The target is an mRNA interferase from Oscillospiraceae.

Target sequence (possibly one domain of the protein): MKHILRGQVYLAILTGTGCEQRGKRPVLIIQNNIGNHFSPTTLVAPITSSKKKRNLPVHVPVESNRHYKDSVILCEQIQVMDKSRLRKKLCTLGDDVMEQVDRAVEVSFDLNGGNTNE

Starting nanobody, numbered sequentially along its chain: QVQLVESGGGLVQAGDSLRLACAASGITFSSYPMGWFRQAPGKEREYIARIGRTEQFIYYADSVKGRYTISRDNAKNTAYLQMNSLKPEDTANYYCAAAADGTNPNKPEGYDYWGQGTQVTVSS

Predicted starting complex, target first:
């Protein structure tokens, strides 16, 4: 069982249909670390270089590194993933980016009771 | 040979502003994310702010958010840190740094090149 932490980015194989992300792509671990420790599954958000999705409150821009181009974290395409489908760890995002992810997830799930703070 | 040179430090009073500059040579500056760190006596280097290859990606530590502004001028190979509403707690040696691959951006270990630092002292 892999030891994974919230905020880590892994290469993974996504099996989406329609407008969902698919193929071998970076994914961000967004599940809490108690769940990451005890569960065979985790929650991930895909990372994509498509520019069409860059201006939504549920999208978090991230700068390129050696593993991926300038991209967007899609916090509206959260999915469960068995840990066995995670491949290479690519990087760990900073707390400053993860704060933006927290806000985007809150928007995606309407956690602020219809009062949206950006 | 890569060189990062900080300037603009000094002695100021609480409430004052300072603008630090970090002049880079020996690298293709526009290809490097930049960070600012500070170190007070007896403490470890503290992440303050970072900026991507362009001003599209700008981030601040909570301790300085709202008071500091990071910027860059790629034509002048220079990064800047505007520091407003300075407090005695901001007294430190301030360092700029350049990152080659961007994989640990809030930690000193994520940066390959460092300046020698510029001292900022804020008196009450």
């Amino acid at each position: 069982m892999k030891h994974i932490l919230r905020g880590q980015v892994y290469l993974a194989i996504l099996t989406g249909t329609g407008c969902e992300q698919r193929g071998k792509r970076p994914v961000l671990i967004i599940q809490n670390n108690i769940g990451n420790h005890f569960s065979p599954t985790t929650l991930v958000a895909p990372i994509t270089s498509s520019k069409k999705k860059r201006n939504l409150p549920v999208h978090v821009p991230v700068e390129s590194n050696r593993h991926y181009k300038d991209s967007v974290i899609l916090c509206e395409q959260i999915q469960v993933m068995d840990k066995s489908r995670l491949r290479k760890k690519l990087c760990t995002l900073g707390d400053d980016v993860m704060e933006q992810v927290d806000r985007a997830v809150e928007v995606s799930f309407d956690l602020n009771g219809g009062n949206t703070n950006e | 040979q890569v060189q990062l040179v900080e300037s603009g430090g000094g002695l100021v009073q609480a409430g004052d502003s300072l603008r630090l500059a970090c002049a880079a040579s020996g690298i293709t500056f526009s290809s490097y994310p930049m960070g600012w760190f500070r170190q007070a006596p007896g403490k470890e280097r503290e992440y303050i702010a970072r900026i991507g290859r362009t001003e599209q990606f700008i981030y601040y530590a909570d301790s300085v958010k709202g008071r500091y502004t990071i910027s860059r001028d790629n034509a002048k190979n220079t990064a800047y840190l505007q520091m407003n509403s300075l407090k005695p707690e901001d007294t430190a040696n301030y360092y700029c740094a350049a990152a080659a691959d961007g994989t640990n951006p809030n930690k000193p270990e994520g940066y390959d090149y460092w300046g020698q630092g510029t001292q900022v002292t804020v008196s009450s």

All structures and binding effects described here were computed, not measured.

## Trial 1: Thr54 to Lys

Changing the binder's Thr54, in CDR2, to Lys lowered the predicted affinity. The threonine had only grazed the target's loop residue Glu63. A lysine might seem a natural partner for that acid, but the variant could not be placed reliably on the target, and so faint a starting contact does not explain why.

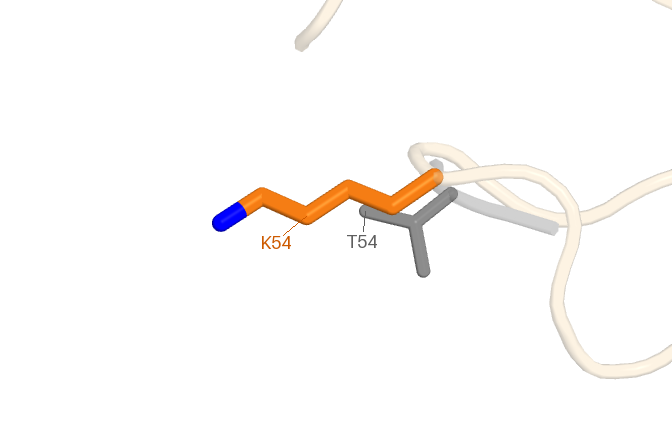
Thr54 to Lys, with no target residue near enough to draw; close-ups show old side chains in gray, new ones in orange and target residues in blue. The close-ups each come from a single predicted structure, whose polar contacts are dashed; the text counts only contacts that most of the models share.

## Trial 2: Pro33 to Ser

Computed binding went down when Pro33 in CDR1 became Ser. The proline made only marginal contact with the target's Glu63, yet without it the modelled complex became uncertain. Proline restricts the backbone, so its role may have been to hold the binder's local shape.

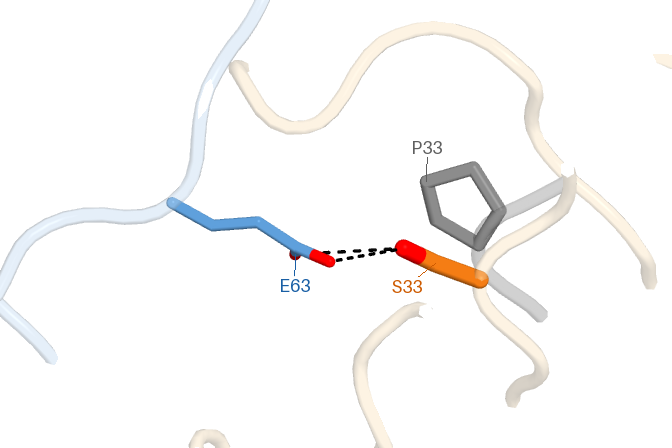
Pro33 to Ser, shown with the target's Glu63.

## Trial 3: Arg53 to Pro

The predicted effect of Arg53 to Pro, in CDR2, was negative. The arginine had lain against the target's Glu63, formed a salt bridge with it and hydrogen-bonded to it through the binder's backbone. It also hydrogen-bonded to both the side chain and backbone of the target's Ser64. Proline has neither a backbone NH nor a long polar side chain, which probably explains why no dependable binding geometry emerged.

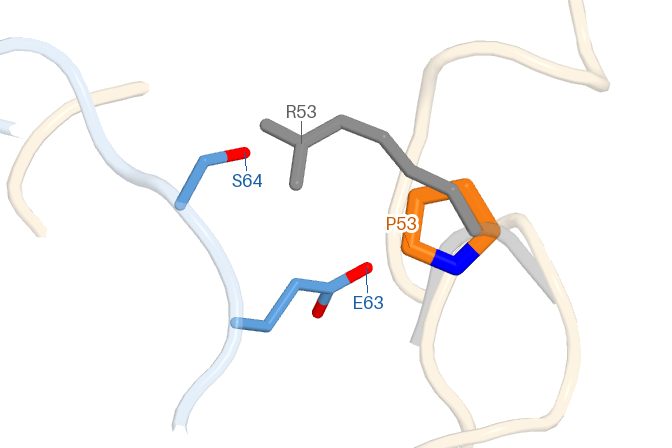
Arg53 to Pro, with the variant laid onto the earlier design's pose beside the target's Glu63 and Ser64.

## Trial 4: Phe57 to Tyr

Replacing Phe57 in CDR2 with Tyr gave a lower predicted affinity. The phenyl ring had rested on the target's Pro61, Val62 and Glu63, where a strand runs into a loop. Tyrosine adds only a hydroxyl, but that left the binder's placement in doubt, perhaps because the site had no room or partner for it.

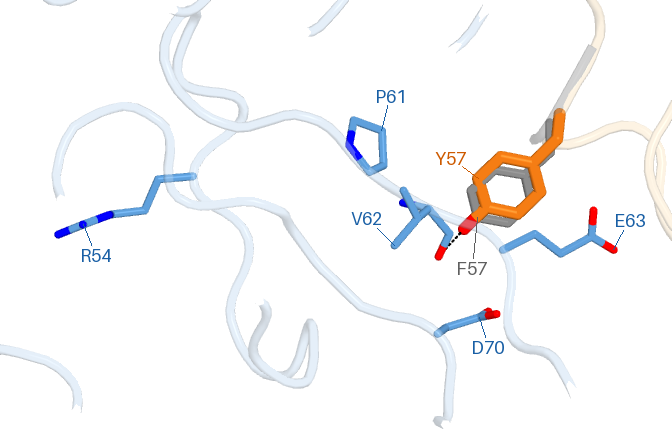
Phe57 to Tyr, shown with the target's Arg54, Pro61, Val62, Glu63 and Asp70.

## Trial 5: Gly52 to Glu

With Gly52 in CDR2 changed to Glu, computed binding went down sharply. The glycine had sat just within reach of the target's Glu63, and the variant yielded no trustworthy complex. A side chain here may crowd the interface, and an acidic one could also repel Glu63.

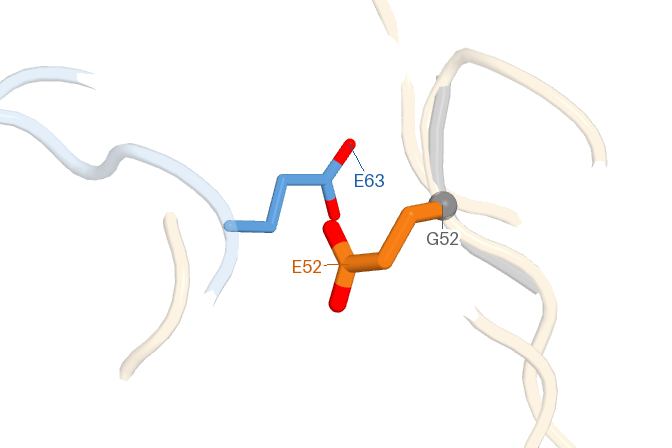
Gly52 to Glu, with the variant overlaid on the earlier design's pose near the target's Glu63.

## Trial 6: Arg50 to Ser

Arg50 to Ser, in CDR2, had a large negative predicted effect. The arginine had formed a salt bridge with Asp96 on a target helix. Serine is short and uncharged, and the variant had no well-defined position on the target, suggesting that this charge pair was an important anchor.

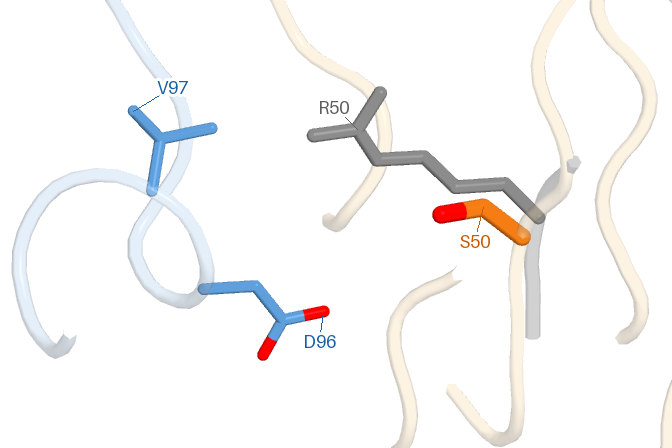
Arg50 to Ser, shown with the target's Asp96 and Val97.

## Trial 7: Asp101 to Ala

Predicted affinity was lower after Asp101 in CDR3 became Ala. The aspartate had nestled against the target's loop residue Arg66, putting a negative charge near a positive one. Alanine offers less surface and no charge, and either loss could explain why the docking became unreliable.

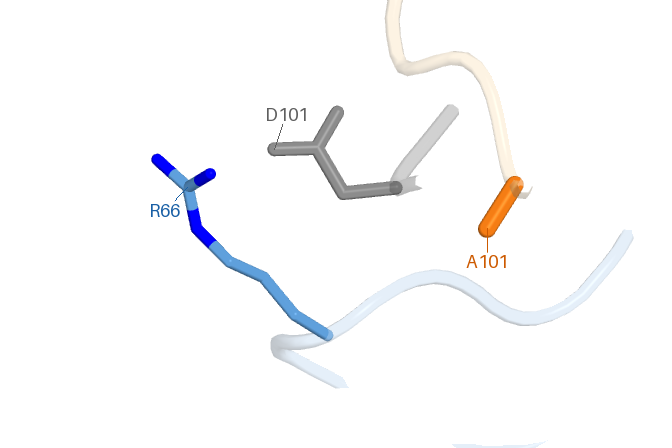
Asp101 to Ala, shown with the target's Arg66.

## Trial 8: Phe57 to Ser

Turning the binder's Phe57 into Ser made the predicted affinity much lower. No convincing complex was found without the ring that had covered the target's Pro61, Val62 and Glu63. A small polar side chain presumably left that surface bare, a greater cost than tyrosine's extra hydroxyl.

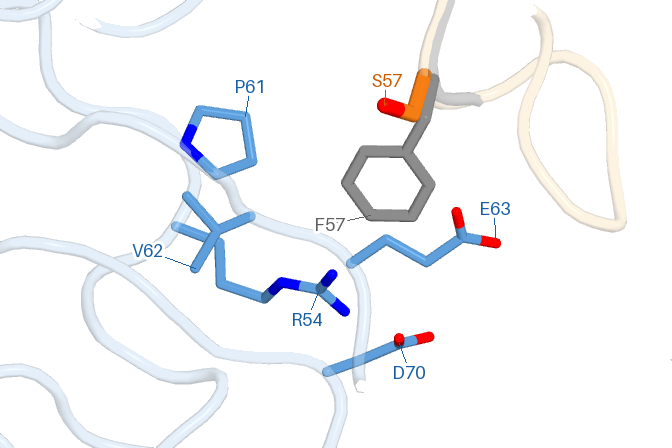
Phe57 to Ser, with the variant placed on the earlier design's pose among the target's Arg54, Pro61, Val62, Glu63 and Asp70.

## Trial 9: Tyr59 to Arg

When Tyr59 in CDR2 was replaced by Arg, computed binding went down. The tyrosine had leaned on Asp96 and Val97 of the target helix, whereas the arginine variant could not be positioned with confidence. Despite the nearby acid, a flat ring seemed to suit this spot better than a flexible positive side chain.

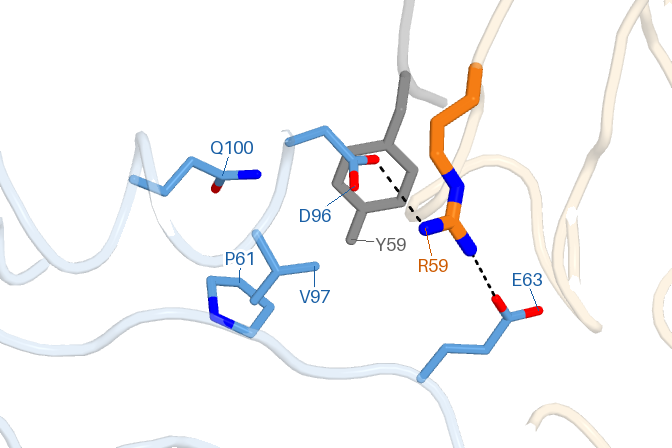
Tyr59 to Arg, shown with the target's Pro61, Glu63, Asp96, Val97 and Gln100.

## Trial 10: Ala99 to Leu

The predicted effect of changing Ala99 in CDR3 to Leu was positive. Neither side chain made consistent contact with the target. Elsewhere in the loop, the binder's Pro105 came to rest on the target's Gly94, while the binder's Thr103 lost its contact with the target's Cys91. The larger leucine may therefore have acted indirectly, by shifting CDR3. The edit was kept, and this variant became the best design so far.

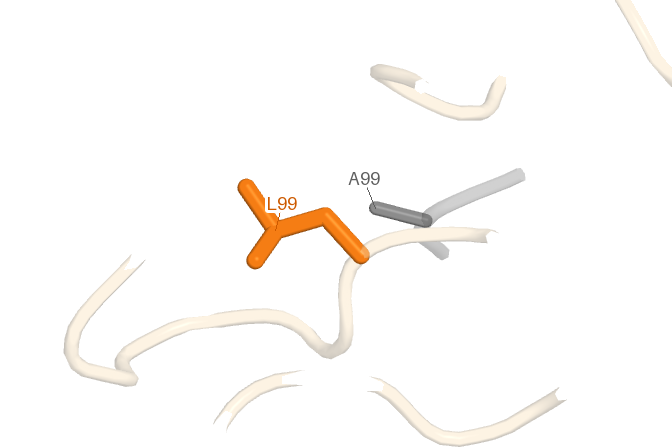
Ala99 to Leu, with no target residue close enough to be drawn.

## Trial 11: Pro105 to Ile

On the best design so far, now carrying Leu99, Pro105 to Ile in CDR3 sent computed binding steeply down. The proline had sat against the target's Gly94, just before the helix, and the variant gave no credible arrangement of the two proteins. Isoleucine's hydrophobic bulk may have fitted poorly so close to the target's backbone.

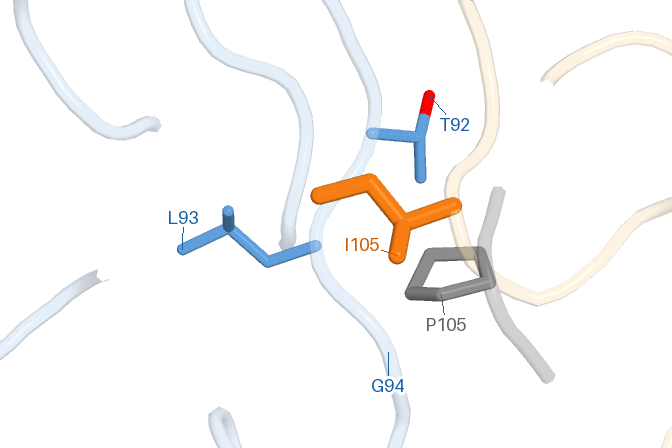
Pro105 to Ile, shown with the target's Thr92, Leu93 and Gly94.

## Trial 12: Pro105 to Thr

Substituting Thr for the binder's Pro105 lowered the predicted affinity. Threonine only brushed the target's Gly94, where proline had fitted closely, and the binder's neighbouring Asn106 lost a hydrogen bond to the target's Asp96. No new contact offset these losses, which may account for the decline. Pro105 stayed in place.

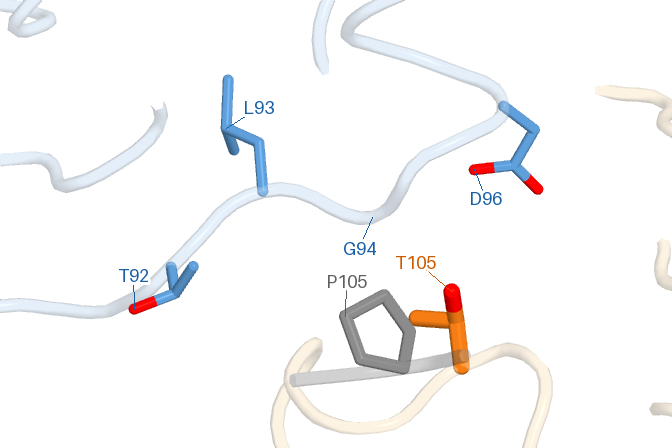
Pro105 to Thr, shown with the target's Thr92, Leu93, Gly94 and Asp96.

## Trial 13: Arg53 to Lys

Computed binding went up when the binder's Arg53 became Lys. Lysine still lay against the target's Glu63, and the position kept both its backbone hydrogen bond to that residue and its hydrogen bond to the target's Ser64. The salt bridge to Glu63 and the bond to Ser64's backbone disappeared, so the contacts do not explain the gain. They do suggest that the salt bridge was dispensable. Lys53 joined Leu99 in the best design so far.

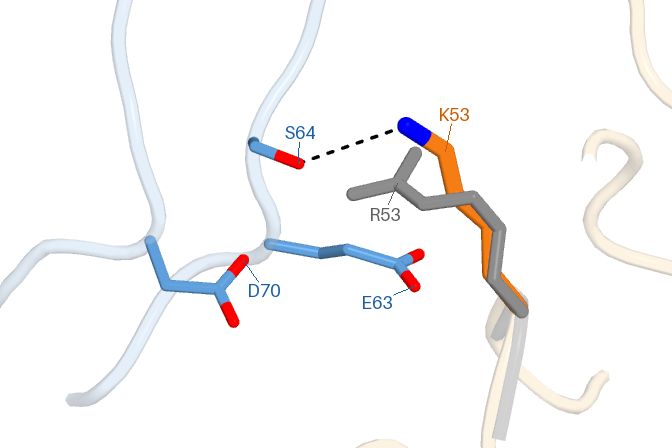
Arg53 to Lys, shown with the target's Glu63, Ser64 and Asp70.

## Trial 14: Asn106 to Gln

Asn106 to Gln, in CDR3, left the predicted affinity far below that of the best design so far. The asparagine had pressed against the target's Gly94 and Asp95 and hydrogen-bonded to the backbones of Asp95 and Asp96, as well as to Asp96's side chain. Glutamine preserved the packing and the bond to Asp95 but lost both bonds to Asp96. Its extra methylene probably carried the amide out of register with the start of the helix.

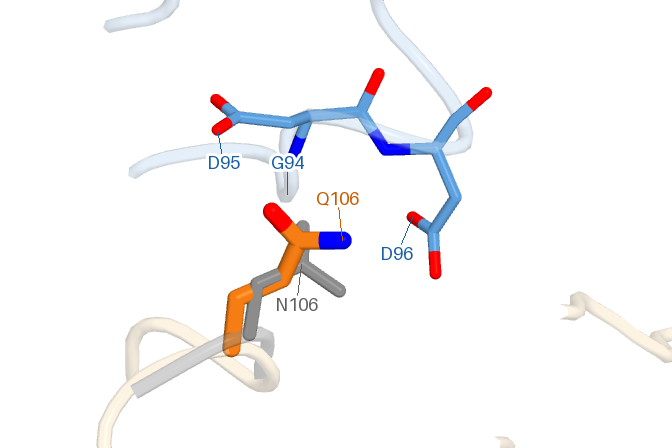
Asn106 to Gln, shown with the target's Gly94, Asp95 and Asp96.

## Trial 15: Phe57 to Ile

Exchanging the binder's Phe57 for Ile had a strongly negative predicted effect. By this stage the ring touched the target's Asp70 as well as Pro61, Val62 and Glu63. With isoleucine, the binding mode was uncertain. Taken with the tyrosine and serine edits, this suggested that hydrophobicity alone was not enough, and that the site favored a flat, unsubstituted ring.

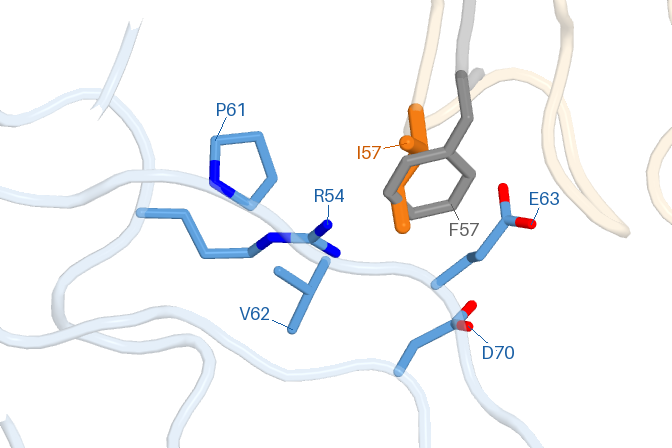
Phe57 to Ile, shown with the target's Arg54, Pro61, Val62, Glu63 and Asp70.

## Trial 16: Gly52 to Tyr

Predicted affinity was much lower with the binder's Gly52 changed to Tyr. The glycine's slight contact with the target's Glu63 gave way to a complex that could not be modelled reliably. Since neutral tyrosine and acidic glutamate both cost so much, lack of space or a need for glycine's backbone flexibility seemed likelier than charge alone.

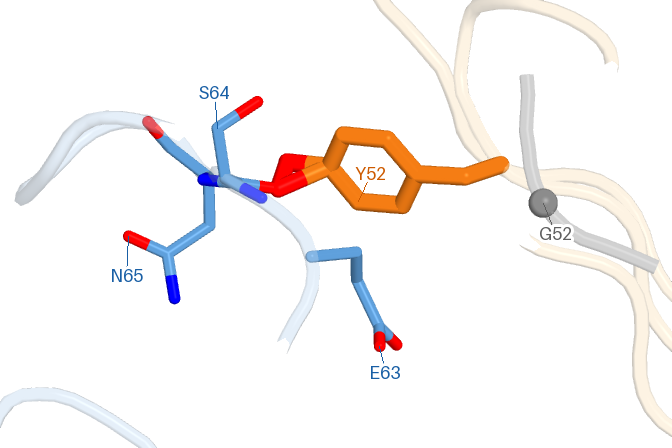
Gly52 to Tyr, shown with the target's Glu63, Ser64 and Asn65.

## Trial 17: Pro105 to Thr

Pro105 to Thr, made this time in a binder carrying both Leu99 and Lys53, drove computed binding strongly up, and the edit was kept. Threonine only skimmed the target's Thr92 and Gly94, but contacts shifted elsewhere. The binder's Lys53 gained a hydrogen bond to the backbone of the target's Ser64, and the binder's Asn104 settled against the target's Leu93. The binder's Asp101 traded a salt bridge with the target's Arg66 for a hydrogen bond made through its own backbone, while the binder's Asn106 lost both hydrogen bonds to the target's Asp96.

The benefit probably came from this wider rearrangement. The same edit had lowered predicted affinity in trial 12, where the only sequence difference was Arg at position 53, so its computed value depended on a residue in another loop.

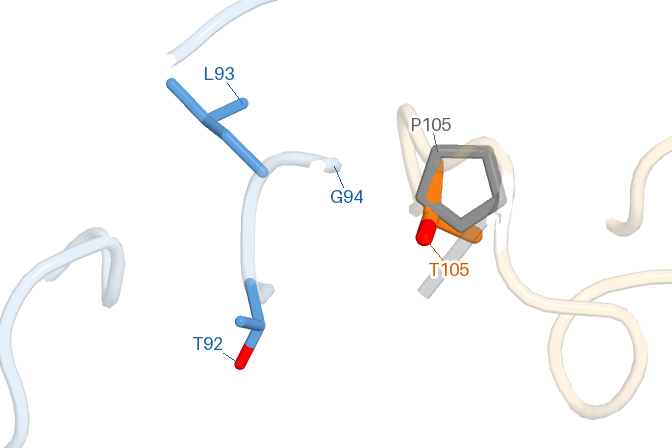
Pro105 to Thr, shown with the target's Thr92, Leu93 and Gly94.

## The final design

The best design overall carried Arg53 to Lys, Ala99 to Leu and Pro105 to Thr. Its predicted affinity was much higher than that of the starting nanobody, and its interface was modelled with confidence.

Final sequence: QVQLVESGGGLVQAGDSLRLACAASGITFSSYPMGWFRQAPGKEREYIARIGKTEQFIYYADSVKGRYTISRDNAKNTAYLQMNSLKPEDTANYYCAALADGTNTNKPEGYDYWGQGTQVTVSS

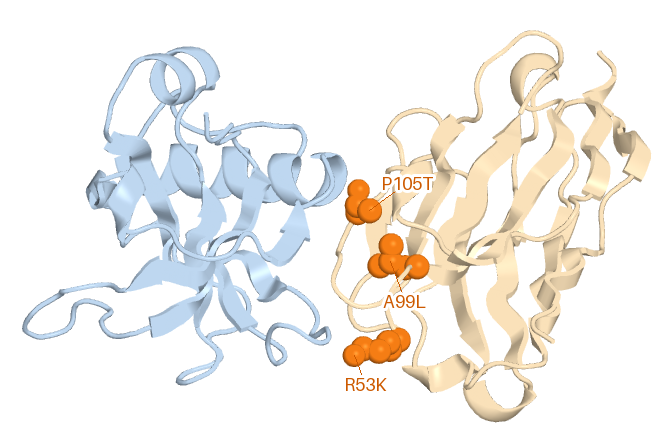
The whole final complex, with the target in pale blue, the binder in pale orange and the side chains that differ from the start as orange spheres.

## What this target wants from a binder

At the target's acidic helix, the predictions favored a long positive side chain and a ring: the binder's Arg50 paired with Asp96, and its Tyr59 lay over Asp96, Val97 and Gln100. The binder's Tyr47 also hydrogen-bonded to the target's Asp96, and its Lys107 formed a salt bridge with the target's Asp95, though neither was edited. At binder position 106, the shorter amide of Asn was preferred, ending up hydrogen-bonded to the target's Asp95.

Along the target's stretch from Pro61 to Arg66, the predictions favored the binder's Phe57 as a flat nonpolar cover, Lys53 as a long polar partner for Glu63 and Ser64, and Asp101 beside Arg66. They also favored retaining the binder's Gly52, Pro33 and Thr54, despite their faint contacts. The binder's Leu99 and Thr105 appeared to help indirectly, the latter only alongside Lys53.

The predictions argued against bulk at binder position 52, proline at 53, Tyr, Ser or Ile at 57, Ile at 105, a longer amide at 106, and stripping the charged side chains from 50 or 101. Simply adding positive charge near the target's acids, as at binder positions 54 and 59, also lowered predicted affinity.